The target is a DUF4372 domain-containing protein from the PVC group of bacteria.

Target sequence, possibly one domain of the full protein: MTRTKIEVQPALVRRISGLDDLARILFPDNRDHRRVFIAIWVELKYADGQFVQSFSHLPTSHGFSERVLEIVRAKLKRMGVLKRVSHFSPCHGHTGGWTFSERLAGCLVTLATAVRTARVPSGRKTDEQKDRDSILYV

Starting nanobody, numbered sequentially along the chain: QVQLQESGGGLVQPGGSLRLSCAASGSTESPYMMGWYRQVPGKERELVATIYSNGFPFFADSARGRFTISRGNAKNTVYLQMNNLKPEDTAVYYCWSLRSRYTAEHTWGQGTQVTVSS

This is the structural model for those sequences.
């Protein structure tokens, strides 16, 4: 069973200064996966419209296997960093490709918001009312 | 027809430096990517470094920190600066280019020998 894993240590997250640091957060256990992640990210970042039809040149241009490319691409899709999209045109029909997904970033913003707002009392409860509510919840 | 011309190989002592150059000719468009592979006899070619036309580099682990890669002003030339060379860096170094991300076509140079030996 393969699940996505993100290293959420506050000290590491506070010190993110570039793509290498992000790669270590997203792929903490596998140097080869980090290298493939960086290659995919850079390819998308600098593509026209941040859309690419294929990453099939990356194994040759960046010296890794097609299998590792497939593994990392699938992992990034599951994490919500990449998404598969279709572009439709009347002349050519659907043209499939890859772009950045907002799903991971959106989920993390939602989580941050929930962490912050859950500690704010509903209405204008005093500290005593908040403590009493905790006791009643028992 | 695109041709790649390498230069700068040779014999150097451990800890020494070499600068490899490669020029693409036969096309008016600069390649999308250029870079360097190397091959030790009996082994497959392996990436050393590659660079996009916008100047973004990518390194193999063995080259990171010791080698730098750059493109010339016209973007049809690539340079590999190799510092702190080790005997395991001994190989034939091949210039490589990819014209466009949308083609499977890439071009190899003829190779230049780098030998690191006392």
């Amino acid at each position: 069973m393969t699940r996505t894993k993100i290293e959420v240590q506050p000290a590491l997250v506070r010190r993110i200064s570039g793509l290498d640091d992000l790669a270590r957060i997203l792929f903490p256990d596998n140097r080869d996966h980090r290298r493939v992640f960086i290659a995919i990210w850079v390819e998308l970042k600098y593509a026209d419209g941040q859309f690419v039809q294929s990453f099939s040149h990356l194994p040759t241009s960046h010296g890794f296997s097609e299998r590792v490319l497939e593994i990392v691409r699938a992992k990034l899709k599951r994490m919500g960093v990449l998404k598969r999209v279709s572009h439709f045109s009347p002349c050519h029909g659907h043209t499939g490709g890859w772009t950045f997904s907002e799903r991971l970033a959106g989920c993390l913003v939602t989580l941050a918001t929930a962490v912050r707002t859950a500690r704010v009392p509903s209405g204008r409860k005093t500290d005593e009312q908040k403590d009493r509510d905790s006791i009643l919840y028992v | 027809q695109v041709q790649l011309q390498e230069s700068g190989g040779g014999l150097v002592q451990p800890g020494g430096s070499l600068r490899l150059s490669c020029a693409a000719s036969g096309s008016t468009e600069s390649p999308y990517m250029m870079g360097w592979y190397r091959q030790v006899p009996g082994k497959e070619r392996e990436l050393v470094a590659t660079i996009y036309s916008n100047g973004f580099p990518f390194f193999a682990d063995s080259a990171r920190g010791r080698f730098t890669i750059s493109r010339g002003n016209a973007k049809n030339t690539v340079y590999l600066q190799m510092n702190n060379l080790k005997p395991e860096d001994t190989a034939v170094y091949y210039c490589w280019s990819l014209r466009s991300r949308y083609t499977a076509e890439h071009t190899w140079g003829q190779g230049t020998q780098v030998t690191v030996s006392s």

Every structure and every change in binding described here is a computer prediction, not a measurement.

## Mutant 1: Asn54→His

Does Asn54→His, in the nanobody's CDR2 loop, damage binding to the target?

Result: It doesn't; predicted binding improves. Asn54 only grazes Tyr46 on a target helix, whereas histidine settles against it. The larger, flat ring probably offers the tyrosine more surface than a short amide can. In CDR1, the binder's Tyr32 also gains close contact with target Glu43, already its hydrogen-bond partner. This mutant becomes the running best.

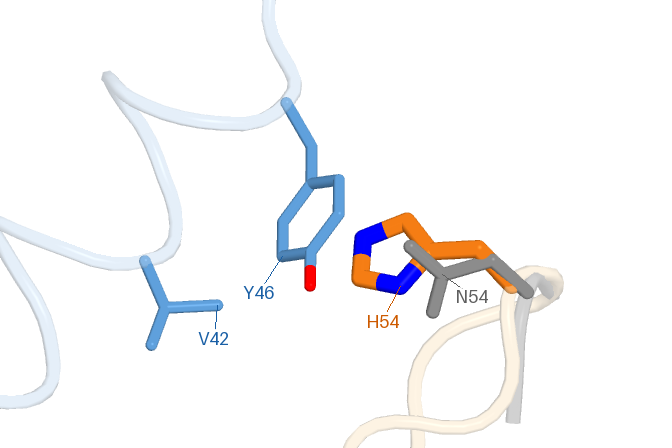
Asn54→His beside Val42 and Tyr46, with the old side chain in gray, the new one in orange and target residues in blue. Here and below, any dashes link polar atoms that lie close in one sampled model; only those that persist from model to model count as bonds in the text.

## Mutant 2: His54→Ser

Would the His54→Ser mutant be a stronger or a weaker candidate for binding the target?

Result: Weaker, the prediction suggests. Histidine rests on target Tyr46, but serine keeps no lasting contact with the target. Like asparagine, it seems too small to cover the tyrosine ring. His54 stays.

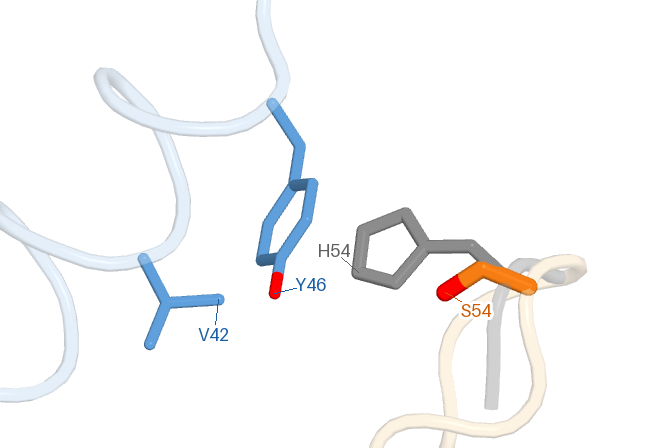
His54→Ser, shown with target Val42 and Tyr46.

## Mutant 3: Tyr52→Ala and Phe58→Tyr

In which direction do Tyr52→Ala and Phe58→Tyr, both in CDR2, push binding?

Result: Sharply downward, by prediction. In the running best, Tyr52 lies against target Val42 and His62 and hydrogen-bonds to Glu43, while Phe58 lies against Arg35 and His62. The mutant cannot be placed on the target reliably, so its contacts are unknown. Alanine removes a ring and its hydroxyl, and tyrosine adds a hydroxyl that may not fit. Either could be responsible, and neither is kept.

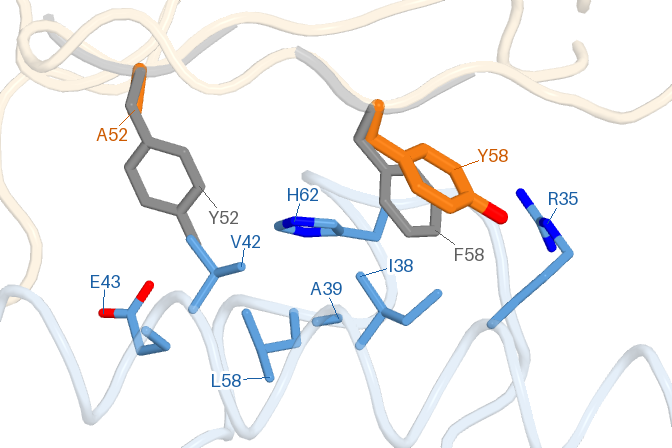
Tyr52→Ala and Phe58→Tyr laid onto the earlier design's pose, with target residues including Arg35, Val42, Glu43 and His62.

## Mutant 4: Phe59→Arg

What is the consequence of Phe59→Arg, in CDR2, for target engagement?

Result: Weaker engagement is predicted. Both side chains only brush target Arg35, so the contacts don't explain the drop. A new positive charge near that arginine may be unwelcome, or phenylalanine may help support the loop. Phe59 stays.

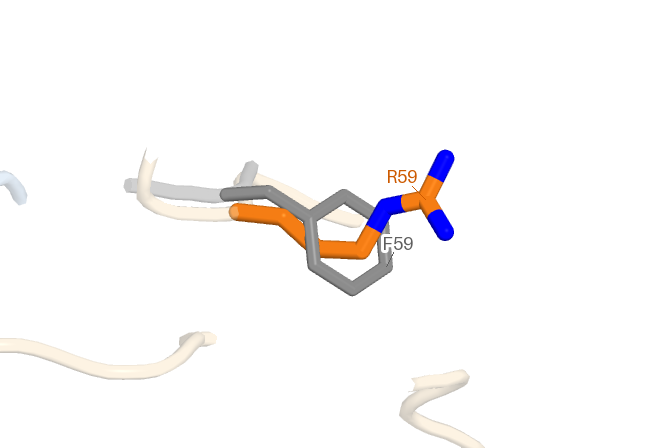
Phe59→Arg, with no target residue near enough to be drawn.

## Mutant 5: Arg101→Gly

Does Arg101→Gly, in CDR3, harm binding?

Result: It doesn't; computed binding holds about steady. Arg101 forms a salt bridge with target Glu43 and leans on Ala47 in a target loop. Glycine gives up both, but its backbone hydrogen-bonds to target His57. Elsewhere, the binder's Arg64 comes close to the like-charged target Arg31.

The new hydrogen bond may offset the loss, or the salt bridge may be worth little, as is common when water competes for the charges. With nothing gained, the running best keeps Arg101.

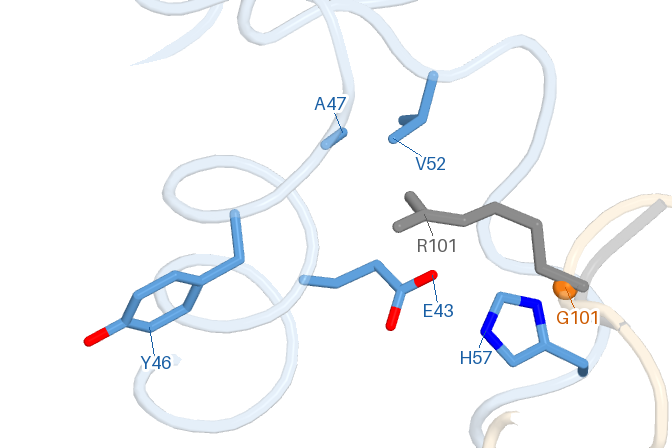
Arg101→Gly among target Glu43, Tyr46, Ala47, Val52 and His57.

## Mutant 6: His54→Asn and Leu98→Val

Would a mutant with His54→Asn in CDR2 and Leu98→Val in CDR3 be a stronger or a weaker candidate?

Result: Much weaker, according to the prediction. Asparagine again just skims target Tyr46, where histidine sits firmly. Leu98 rests against target His57, but valine, a carbon shorter, has no steady partner. Undoing the gain of mutant 1 probably explains part of the fall, and the lost reach at 98 may explain the rest. Both substitutions are dropped.

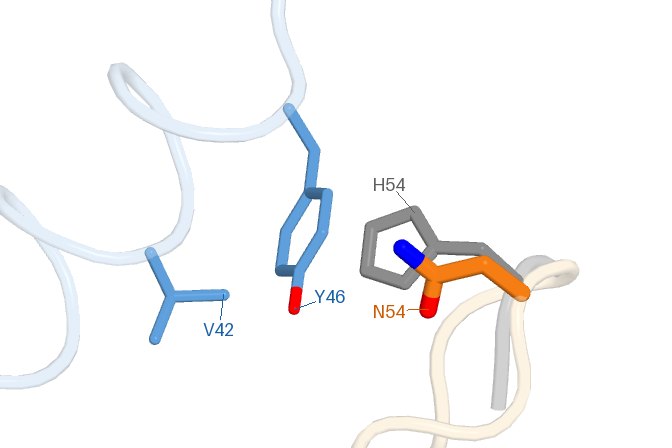
The His54→Asn substitution of this pair, with target Val42 and Tyr46.

## Mutant 7: Phe58→Asn

Which way does Phe58→Asn move binding?

Result: Nowhere much; the computed binding stays put. The binder's Phe58 touches both Arg35 and His62 of the target, and asparagine keeps only His62. This suggests that the Arg35 contact is dispensable and that a small, flat amide can stand in for the ring. The running best retains Phe58.

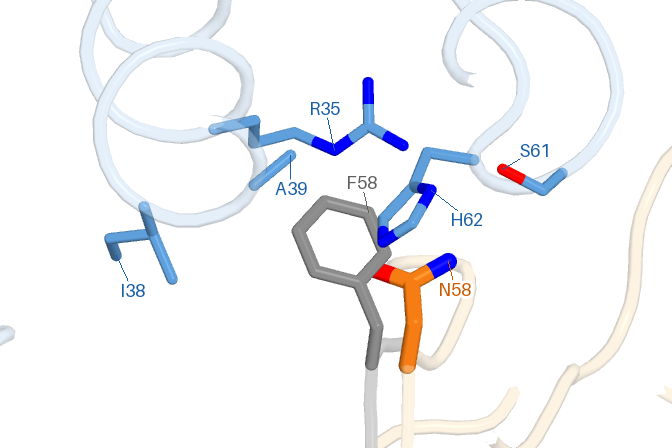
Phe58→Asn near target Arg35, Ile38, Ala39, Ser61 and His62.

## Mutant 8: Arg101→Phe

What should we expect of target engagement after Arg101→Phe?

Result: Far weaker engagement is predicted. Phenylalanine abandons arginine's contacts with target Glu43 and Ala47 and lies against target Val52 and His57 instead. The binder's Tyr52 also picks up close contact with Glu43.

Losing the salt bridge is unlikely to be the whole reason, since glycine loses it at no apparent cost. More plausibly, a bulky, rigid ring sits awkwardly where flexible arginine and tiny glycine both fit. Arg101 stays.

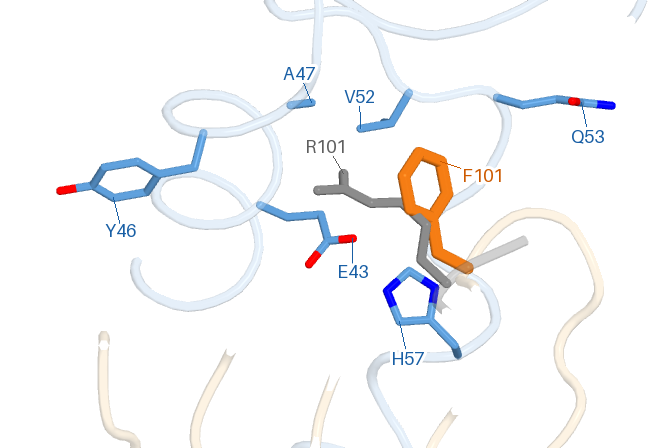
Arg101→Phe, with target residues including Glu43, Ala47, Val52 and His57.

## Mutant 9: Thr50→Val and Phe58→Lys

Do the CDR2 substitutions Thr50→Val and Phe58→Lys damage binding?

Result: They do; predicted binding suffers badly. Beforehand, Thr50 lightly touches target Ser61, and Phe58 rests on Arg35 and His62. Afterward, no trustworthy binding arrangement emerges. Valine replaces a hydroxyl with a methyl beside a polar serine, and lysine may bring a positive charge too near Arg35. Their effects cannot be separated, and neither is carried forward.

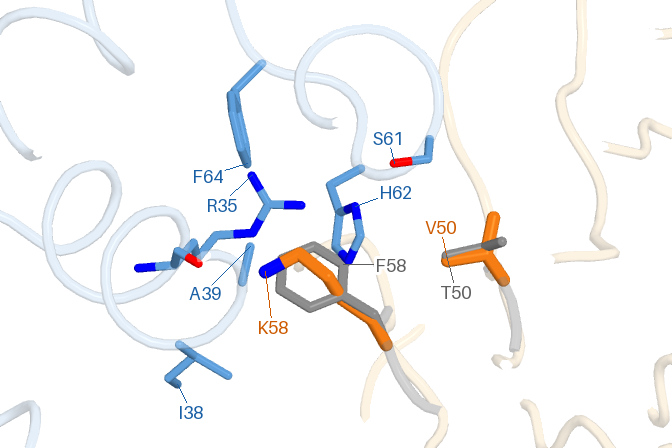
Thr50→Val and Phe58→Lys overlaid on the earlier design's pose, with target residues including Arg35, Ser61 and His62.

## Mutant 10: Tyr102→Asn and Glu105→Asp

Is a mutant with Tyr102→Asn and Glu105→Asp, both in CDR3, a stronger or a weaker candidate?

Result: Stronger, it seems from the prediction. Neither position holds a steady contact with the target, before or after. The visible change is next door, where the binder's Arg101 gains contact with target His57. The smaller side chains may let CDR3 settle differently, though neither substitution can be credited alone. Both join His54 in the new running best.

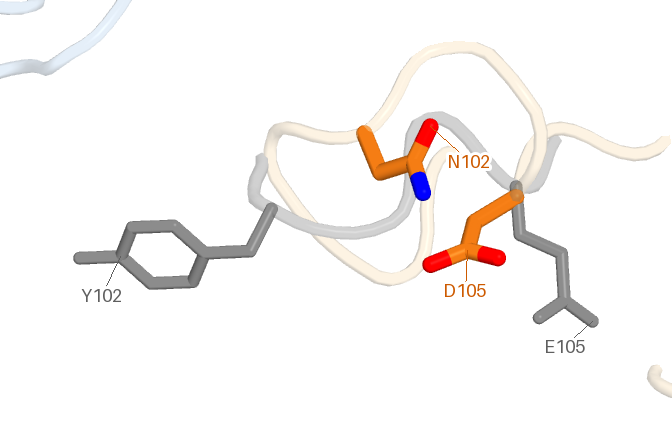
Tyr102→Asn and Glu105→Asp, with no target residue close enough to appear.

## Mutant 11: Tyr52→Asn and His54→Ile

Where do Tyr52→Asn and His54→Ile take binding?

Result: Steeply downward, as modelled. The binder's Tyr52 touches target Val42, Glu43 and His62 and hydrogen-bonds to Glu43; asparagine retains only a faint touch on Val42. Isoleucine, like histidine, rests on target Tyr46. Other CDR2 residues find new partners: Phe56 meets Ile38, and Phe58 trades Arg35 for Ala39 and Val42.

The lost tyrosine is the likelier culprit because its contacts are the ones that vanish, but isoleucine may share the blame. Neither substitution is kept.

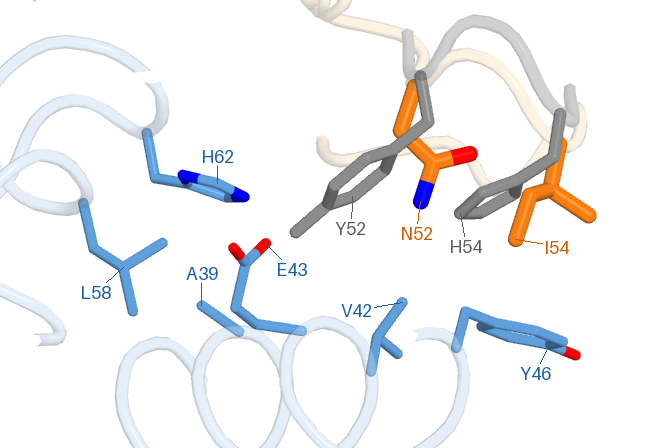
Tyr52→Asn and His54→Ile, with target residues including Val42, Glu43, Tyr46 and His62.

## Mutant 12: Tyr32→Asn

How does Tyr32→Asn, in CDR1, affect target engagement?

Result: The prediction is weaker engagement. Tyr32 both presses against target Glu43 and hydrogen-bonds to it, while asparagine makes no lasting contact. An amide can donate hydrogen bonds too, but this one probably falls short of the carboxylate. The binder's Arg101 gains close contact with Glu43 without making up the difference. Tyr32 stays.

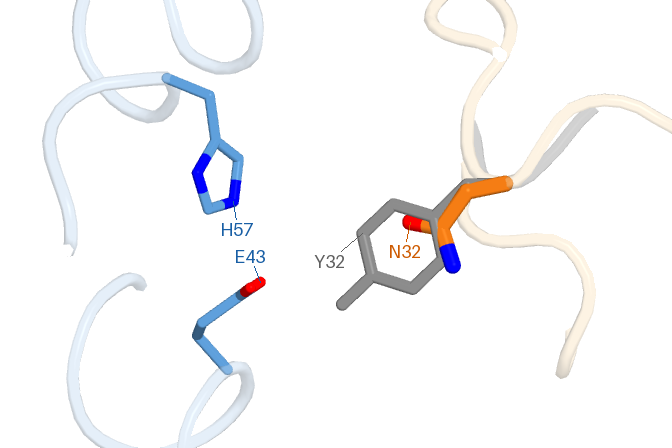
Tyr32→Asn beside target Glu43 and His57.

## Mutant 13: Phe58→Leu

Does Phe58→Leu hurt binding?

Result: It does; computed binding falls heavily. In the current running best, Phe58 lies against target Arg35, Ile38 and His62. With leucine, the complex has no dependable predicted arrangement.

This is surprising, since leucine preserves the hydrophobic character and polar asparagine is tolerated in mutant 7. Shape may matter more here, as phenylalanine and asparagine both end in flat groups and leucine does not. The two mutants differ in CDR3 as well, so that reading is tentative. Phe58 stays.

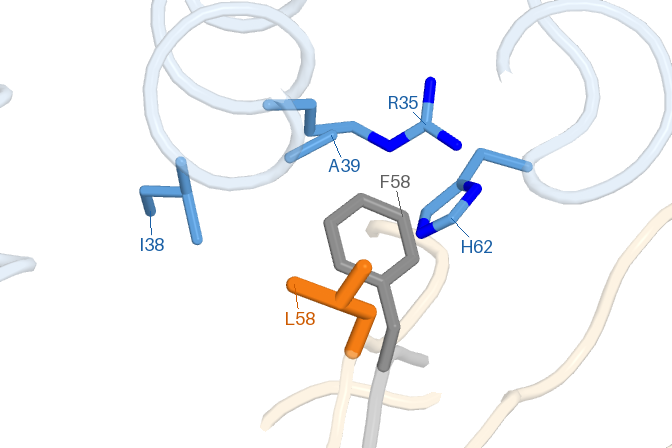
Phe58→Leu, shown with target Arg35, Ile38, Ala39 and His62.

## Mutant 14: His54→Asn and Asn102→Tyr

Would His54→Asn together with Asn102→Tyr make a stronger or a weaker candidate?

Result: A far weaker one is predicted. Both substitutions restore starting residues. Position 54 goes from resting on target Tyr46 to grazing it, and position 102 goes from no steady contact to a glancing one with target Gln53. Of the earlier changes only Asp105 remains, and it evidently cannot sustain the gains alone. The running best keeps His54 and Asn102.

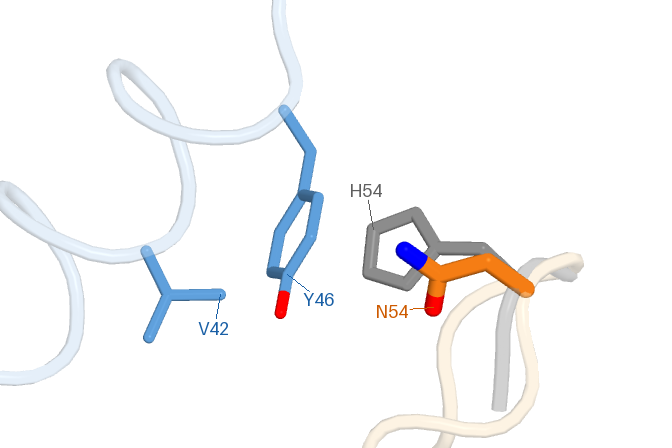
The His54→Asn substitution of this mutant, beside target Val42 and Tyr46.

## Mutant 15: Met33→Ala

In which direction does Met33→Ala, in CDR1, push binding?

Result: Upward, by prediction. Met33 lies against target Ser61 and His62, while alanine has no steady contact of its own. Around it, the interface rearranges. The binder's Tyr52 gives up Val42 and its hydrogen bond to Glu43, gaining contact with His57 and a hydrogen bond to His62. In the framework, Tyr37 closes onto target Thr60, and Leu47 lets go of Gly63.

Removing the long methionine may make room for its neighbors to fit the target helix better. This mutant becomes the running best.

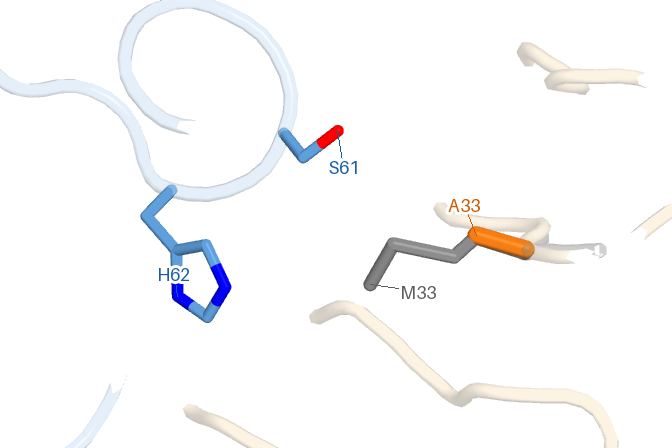
Met33→Ala next to target Ser61 and His62.

## The best design

The best design overall is mutant 15, which combines Met33→Ala, Asn54→His, Tyr102→Asn and Glu105→Asp. Its predicted binding is far better than that of the starting nanobody, and its interface is modelled with confidence.

Final sequence: QVQLQESGGGLVQPGGSLRLSCAASGSTESPYAMGWYRQVPGKERELVATIYSHGFPFFADSARGRFTISRGNAKNTVYLQMNNLKPEDTAVYYCWSLRSRNTADHTWGQGTQVTVSS

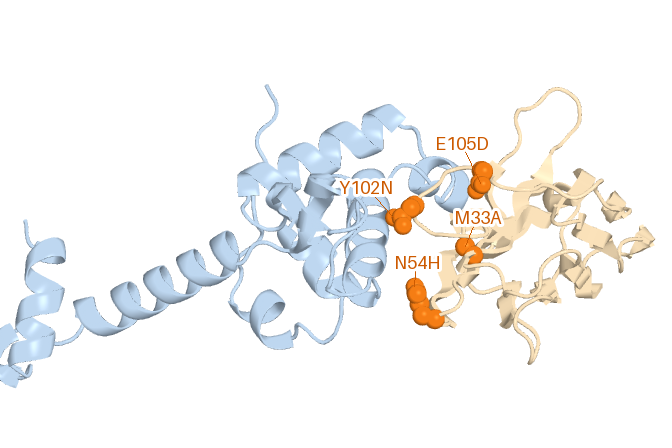
The whole final complex, with the target in pale blue, the binder in pale orange and the side chains that differ from the start as orange spheres.

## What this target wants

The predictions favor a binder that covers two helical stretches of the target. On the stretch from Ile38 to Tyr46, they favor rings: the binder's His54 on Tyr46, Phe56 on Val42, and Phe58 across Ile38, Ala39 and Val42, reaching His62 as well. Target Glu43 suits a long hydrogen-bond donor such as Tyr32. It also pairs with Arg101, although glycine there does about as well.

On the stretch from His57 to His62, the final model combines close fit with hydrogen bonds. The binder's Tyr52 spans His57 and His62, and Leu98 reaches His57. Tyr37, Leu47, Thr50, Trp96, His106 and Trp108 line this helix too, while Asp61 forms a salt bridge with target Arg31; none of these is tested alone. A small alanine is favored at binder position 33, as is the Asn102 and Asp105 pair in CDR3.

The predictions argue against short polar side chains at binder positions 32 and 54, leucine at 58, arginine at 59 and phenylalanine at 101. Shrinking Tyr52 or Leu98 and placing lysine at 58 also look risky, though that evidence comes only from paired substitutions.